The target is a DUF1934 domain-containing protein. Its binding site spans several strands and adjoining loops, mixing hydrophobic and charged side chains.

Target sequence: MPGERPALIQVVSLQRDGRQEETALRRTYSGALRSLPQGPALAYTETDEQGADTRVLLAAEAEGIRLRREGLCSTDLLLAPGQERASAYETPYGAMELTVRTHEAVWLADGQSARVRLRYDVYVAGELLSQNEIRVACRAKP

Starting nanobody: EVQLVESGGGVVQPGGSLRLSCVASRIIRRLEMVAWYRQTPGNQRDWLATIFHDDRTKYADSVKGRFTVSRDNAKNTVYLQMNSLRPEDTALYYCRDMLRQYWGQGTLVTVSS

Structure prediction before any mutation:
Amino acid sequence: MPGERPALIQVVSLQRDGRQEETALRRTYSGALRSLPQGPALAYTETDEQGADTRVLLAAEAEGIRLRREGLCSTDLLLAPGQERASAYETPYGAMELTVRTHEAVWLADGQSARVRLRYDVYVAGELLSQNEIRVACRAKP
Amino acid sequence: EVQLVESGGGVVQPGGSLRLSCVASRIIRRLEMVAWYRQTPGNQRDWLATIFHDDRTKYADSVKGRFTVSRDNAKNTVYLQMNSLRPEDTALYYCRDMLRQYWGQGTLVTVSS
Repeated sequence: MPGERPALIQVVSLQRDGRQEETALRRTYSGALRSLPQGPALAYTETDEQGADTRVLLAAEAEGIRLRREGLCSTDLLLAPGQERASAYETPYGAMELTVRTHEAVWLADGQSARVRLRYDVYVAGELLSQNEIRVACRAKP
Repeated sequence: EVQLVESGGGVVQPGGSLRLSCVASRIIRRLEMVAWYRQTPGNQRDWLATIFHDDRTKYADSVKGRFTVSRDNAKNTVYLQMNSLRPEDTALYYCRDMLRQYWGQGTLVTVSS
């Protein structure tokens, strides 16, 4: 199936919440490596302790990397290096504006694998919410 | 460890009032978006109210006019003022940090004579 292939996706995320306290999370997902019209993408689902799913899409685009999360709370961030962009944090109870400042968004791929590195800061109403680093290693399953 | 702590629950007669508090731990610098929920045994958690960073508020129809959410940024605390309480308001009440996705442990409210 040239447009979508099963993949193992390893995600390491580091987050600091403005108090310099760092949280590190390492997870492996069974997801997919996709070919979209605008470029390669990878997708996986996160499931929380209550059983709620959040679908995650990372997609390479001309200006940067799109990080989309769809669940009870949803975001659609275009992480474009050197740019500051507004985006909505959507919930069933209302939306709030996030401002995202992207330092690094790199997608390195061959036909069998991808490595993604993201560094970005998130602000709410001019104040830092989090500093984020995400590293992804994705390998298509045979 | 525990990032949010609810308090203020108790037993109250119908028509009475209670104020619940949701206090953030020191690892949460600011509560940008907090929601209150309640849960009865065997049911999912029901959304009640949300307060945003700019103090806008939103309420479920079932509690609009009776419940008020507010915050005190100096204490990193969000409150739920509950007035005109009814027996059907009996539940375990939770606060949730909607951005960081933390839940509190809950505080029990019982409305009975």

Every structure and binding verdict here is computed, not measured. Numbering is sequential along each chain, not by an antibody scheme, and residues are the nanobody's unless marked as the target's.

Initially, M33 in CDR1 and L99 in CDR3 meet target Y89 and M96, while Y37, W47, K58 and M98 gather around target Y93. Each trial modifies the working design, the best so far, and only improvements carry forward.

Problem: Do R to V at position 29 and H to M at position 53 improve or worsen predicted binding?

Solution: They worsen it. V29 keeps target G18 and adds target R19, but M53 trades target V124 for A125, and E32 also loses target V124. Uncovering that valine may be the cost.

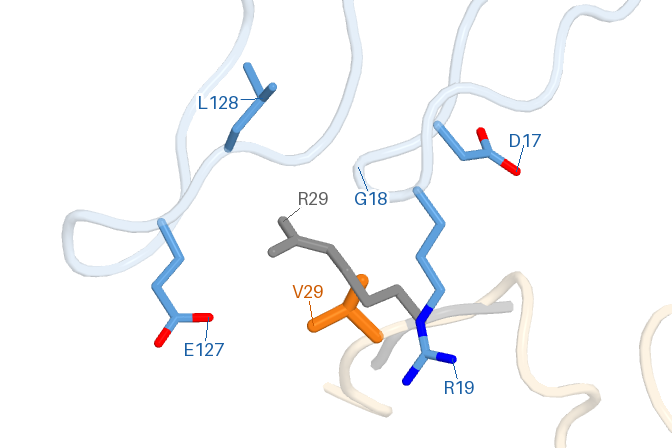
R to V at position 29 near target G18 and R19, with the old side chain gray, the new orange and target residues blue. Here and below, any dashes link polar atoms that lie close in one sampled model; some don't hold up in repeat predictions, and the text doesn't count them.

Problem: Do M to K at position 33 and K to F at position 58 undermine the working design's modelled binding?

Solution: Yes, severely, and no reliable pose emerges. M33 lies against target Y89, T91 and M96, a largely nonpolar patch that probably suits a charge poorly. Replacing K58 beside target Y93 may also matter.

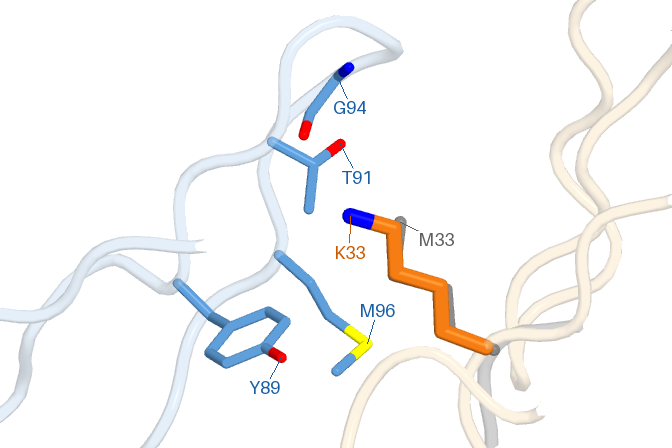
M to K at position 33, overlaid on the earlier pose, near target Y89 and M96.

Problem: Are M to S at position 33 and K to Y at position 58 bad news for predicted binding?

Solution: Yes, very bad news, and the nanobody's placement becomes uncertain. Serine seems too small and polar to cover target Y89 and M96, though its effect is inseparable from the new tyrosine's.

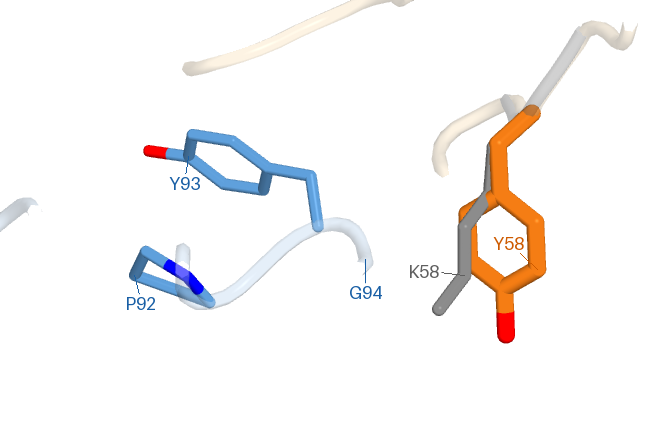
K to Y at position 58, overlaid on the earlier pose, near target Y93.

Problem: Do I to P at position 28 and R to A at position 100 compromise computed binding?

Solution: Yes, they do. P28 gains contact with target R19, but A100 loses arginine's faint touch on target L129. R26's backbone hydrogen bond to target R19 disappears, as does M98's contact with target Y93. Proline may constrain CDR1 awkwardly.

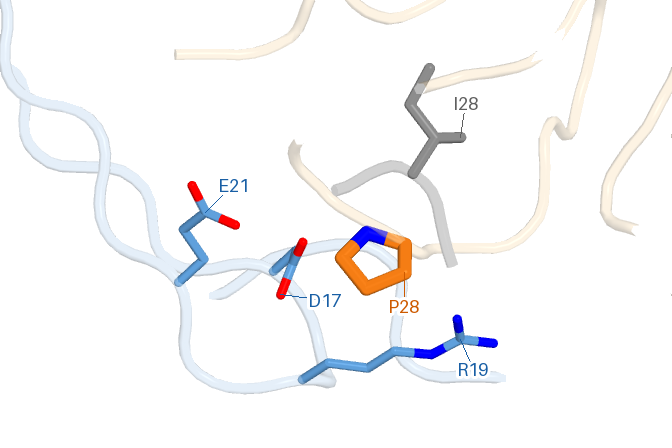
I to P at position 28 near target R19.

Problem: Would F to W at position 52 and L to G at position 99 be a gain or a loss?

Solution: A large predicted loss, with no dependable pose. Glycine has no side chain to replace leucine against target Y89, M96 and L129, and tryptophan may crowd target G94.

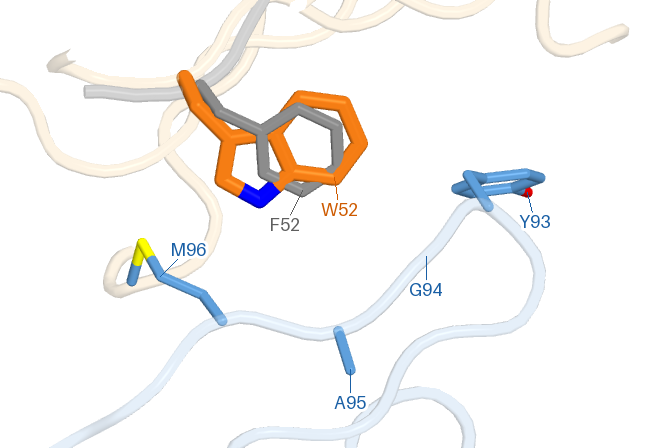
F to W at position 52, overlaid on the earlier pose, near target G94.

Problem: Do I to W at position 27 and F to P at position 52 improve or worsen modelled binding?

Solution: They worsen it. Position 27 switches from target E21 to R19, and P52 lets go of target G94. Hydrogen bonds from R26 to target R19 and Y37 to target Y93 vanish, suggesting disturbance in both regions.

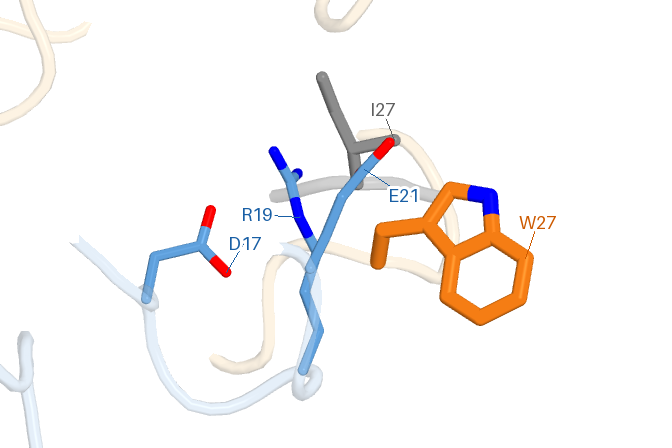
I to W at position 27 near target R19 and E21.

Problem: Do R to Y at position 56 and L to N at position 99 undermine predicted binding?

Solution: Yes, badly, leaving the pose unresolved. R56 only grazes target A95, whereas L99 sits among hydrophobic target side chains, where asparagine's amide would probably shed water with little compensation.

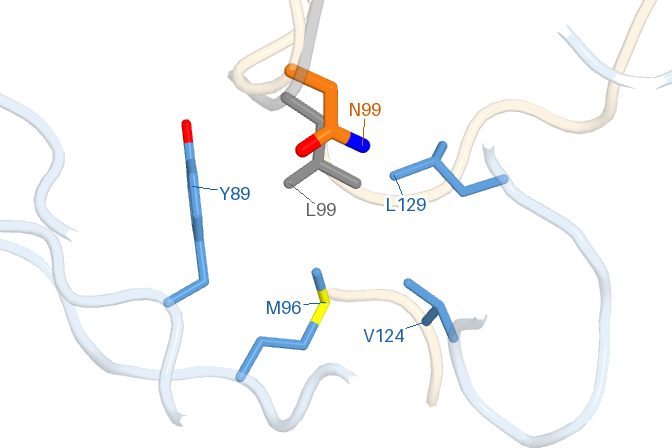
L to N at position 99, overlaid on the earlier pose, near target Y89 and L129.

Problem: Are R to E at position 30 and L to N at position 99 bad news for computed binding?

Solution: Yes, very much so, and no trustworthy complex results. Besides losing leucine, this variant replaces R30's salt bridge to target E127 with a likely repulsion between acids.

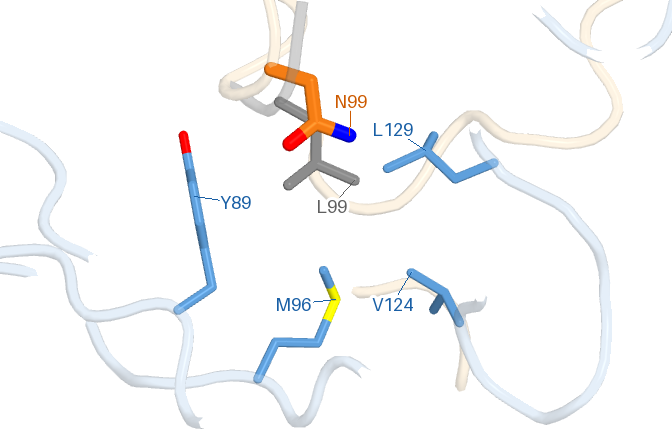
L to N at position 99, overlaid on the earlier pose, near target M96 and V124.

Problem: Do R to M at position 29 and R to V at position 96 compromise modelled binding?

Solution: Yes, heavily, with no reliable pose. R29 rests on target G18 and R96 merely brushes target L72, modest contacts that do not explain such a drop.

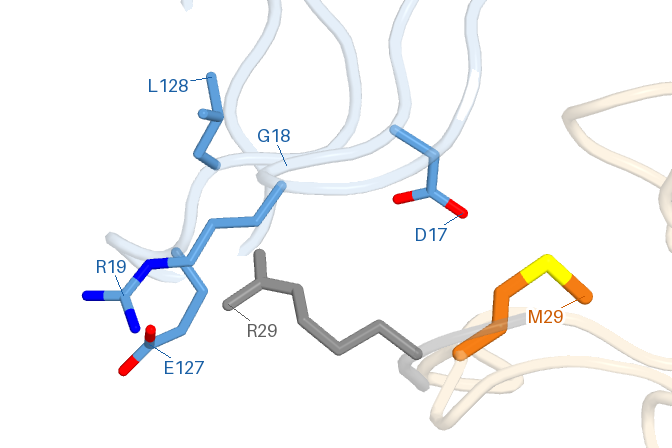
R to M at position 29 near target G18 and E127.

Problem: Would R to Y at position 30 and M to N at position 33 be a gain or a loss?

Solution: A large predicted loss, with the placement uncertain. Tyrosine cannot keep the salt bridge to target E127, and asparagine brings polarity to target Y89 and M96. Either could be responsible.

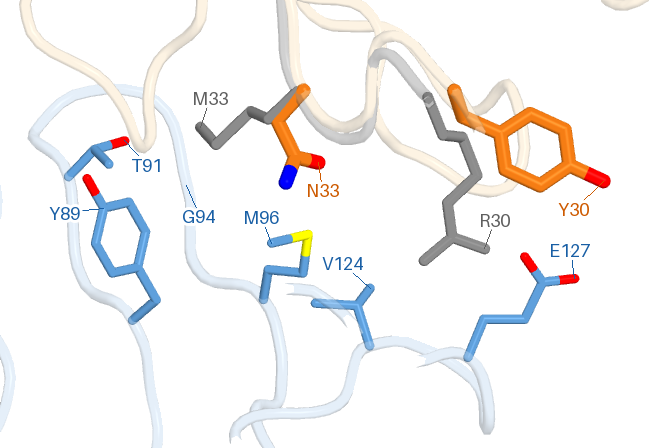
R to Y at position 30 and M to N at position 33, overlaid on the earlier pose, near target M96 and E127.

Problem: Do R to T at position 96 and M to L at position 98 improve or worsen predicted binding?

Solution: They worsen it greatly, and the pose is unresolved. M98 touches target Y93 and hydrogen-bonds through its backbone to target Y89. Leucine could keep that bond, so the cause is unclear, perhaps a reshaped CDR3.

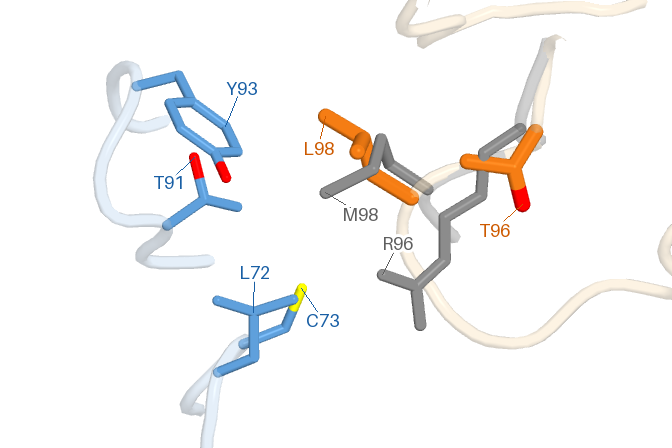
R to T at position 96 and M to L at position 98, overlaid on the earlier pose, near target L72 and Y93.

Problem: Do M to T at position 33 and F to M at position 52 undermine computed binding?

Solution: Yes, they do. M52 reaches target Y93 as M98 leaves it, while T33 gives up target Y89 and T91 and scarcely reaches target M96. Threonine probably underfills the patch.

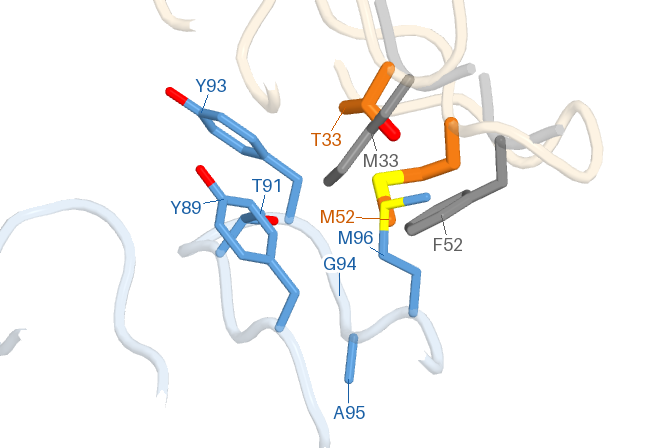
M to T at position 33 and F to M at position 52 near target Y93 and M96.

Problem: Is M to I at position 33 bad news for predicted binding?

Solution: No, it is good news, and I33 joins the working design. It keeps target Y89 and M96 while releasing target T91. E32 gains target M96, and M98 moves from target Y93 to L72. Isoleucine's stiffer hydrophobic side chain may fit with less cost in flexibility.

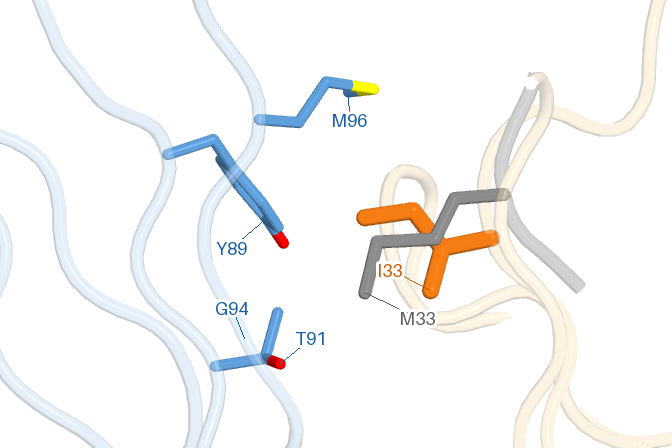
M to I at position 33 near target Y89 and M96.

Problem: Do I to V at position 33 and R to Q at position 56 compromise modelled binding?

Solution: Yes, sharply. Valine, one carbon smaller, loses target Y89, and E32 loses target M96. Q56 drops the hydrogen bond that R56 makes to the backbone of target A95 in the working design. Reach plausibly matters at both positions.

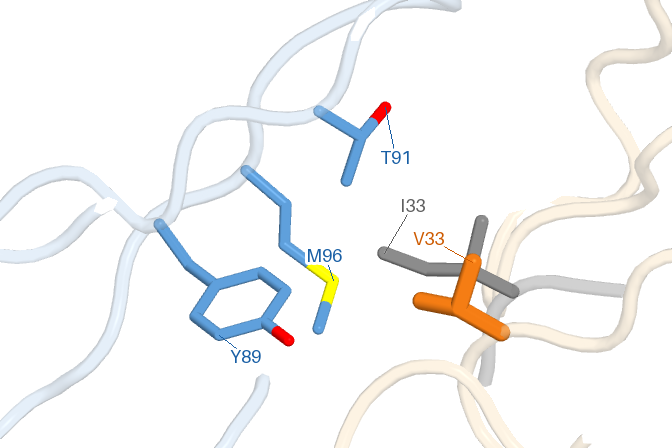
I to V at position 33 near target Y89 and M96.

Problem: Would I to F at position 33 and R to Y at position 100 be a gain or a loss?

Solution: A large predicted loss. F33 adds target T91, and Y100 hydrogen-bonds to target L129 and S130. However, R26 and R30 lose hydrogen bonds to target R19 and V124, and R29 loses its current salt bridge to target E127, which acidic E32 now approaches. The added bulk may displace CDR1.

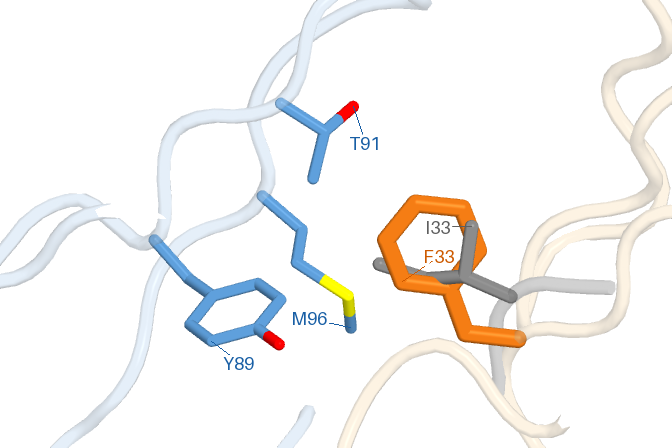
I to F at position 33 near target Y89, T91 and M96.

Problem: Do R to K at position 30 and F to V at position 52 improve or worsen computed binding?

Solution: They worsen it. K30 keeps the charge but not the salt bridge to target E127, and V52 withdraws from target Y93 and G94. T50 gains a hydrogen bond to target Y93, but Y37 loses its own, and I33 leaves target Y89. The smaller side chains may let the nanobody shift.

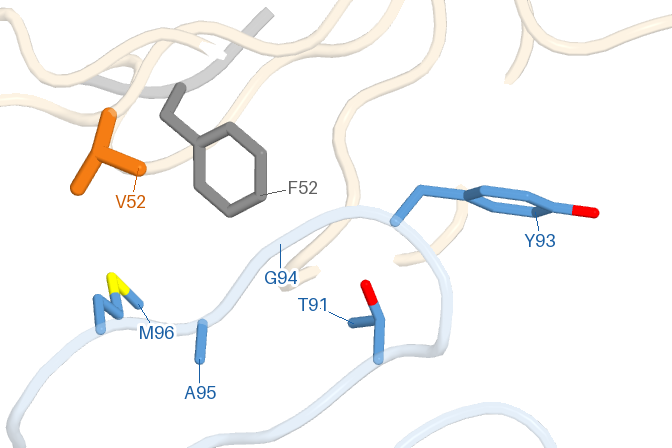
F to V at position 52 near target Y93 and G94.

Problem: Do K to Q at position 58 and Q to Y at position 101 undermine the working design's predicted binding?

Solution: No, they build on it, and both are kept. Q58 still meets target Y93. Where Q101 only skims target C73, Y101 presses against it and hydrogen-bonds to its backbone. This may outweigh losing I27's contact with target E21 and R30's hydrogen bond to target V124, though neither change is tested alone.

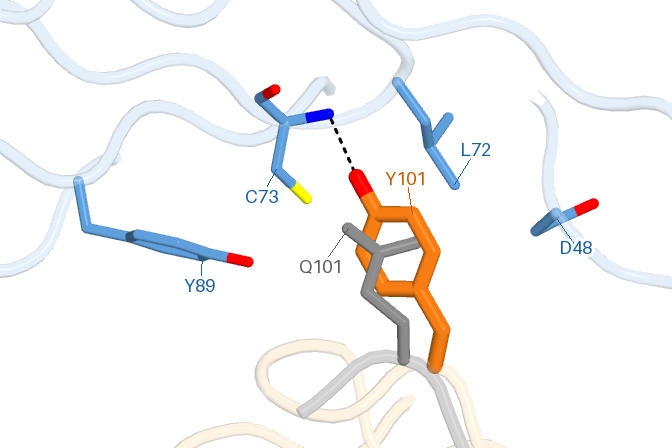
Q to Y at position 101 near target L72 and C73.

Problem: Are E to W at position 32 and L to I at position 99 bad news for modelled binding?

Solution: No, they are good news, and both are kept. W32 extends beyond target M96 to target V124, E127 and L129, while I99 releases target M96 but holds target Y89 and L129. Replacing an acid near target E127 with a broad ring plausibly helps, but the credit belongs to the pair.

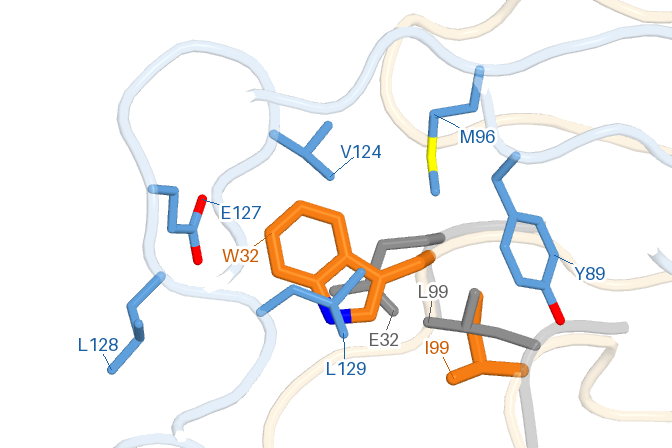
E to W at position 32 and L to I at position 99 near target M96, V124 and L129.

This last trial yields the best design, carrying W32, I33, Q58, I99 and Y101. It has a confidently modelled interface and is predicted to bind far better than the start.

Final sequence: EVQLVESGGGVVQPGGSLRLSCVASRIIRRLWIVAWYRQTPGNQRDWLATIFHDDRTQYADSVKGRFTVSRDNAKNTVYLQMNSLRPEDTALYYCRDMIRYYWGQGTLVTVSS

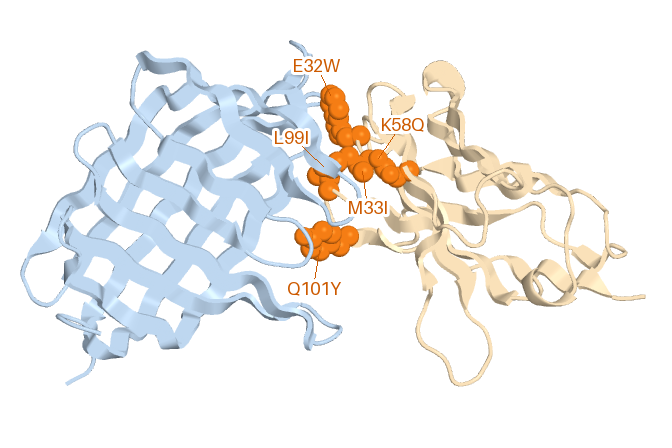
The final complex, with the target pale blue, the nanobody pale orange and changed side chains as orange spheres.

The predictions favor hydrophobic cover over target Y89, M96, V124 and L129: isoleucine at position 33, the only change tested alone, leucine or isoleucine at 99, and tryptophan at 32. Around target Y93 they favor keeping aromatic Y37, W47 and F52, with glutamine or lysine at 58. At the edges, they favor R29 and R30 paired with target E127, and R56 and Y101 bonded to the target backbone at A95 and C73, while R96 and M98 are best retained.

They disfavor polar, smaller or aromatic residues at 33, glycine or asparagine at 99, and replacing R30 or F52, although these warnings all come from paired changes. Extra contacts also appear a poor bargain when CDR1 loses both hydrogen bonds and a salt bridge in exchange.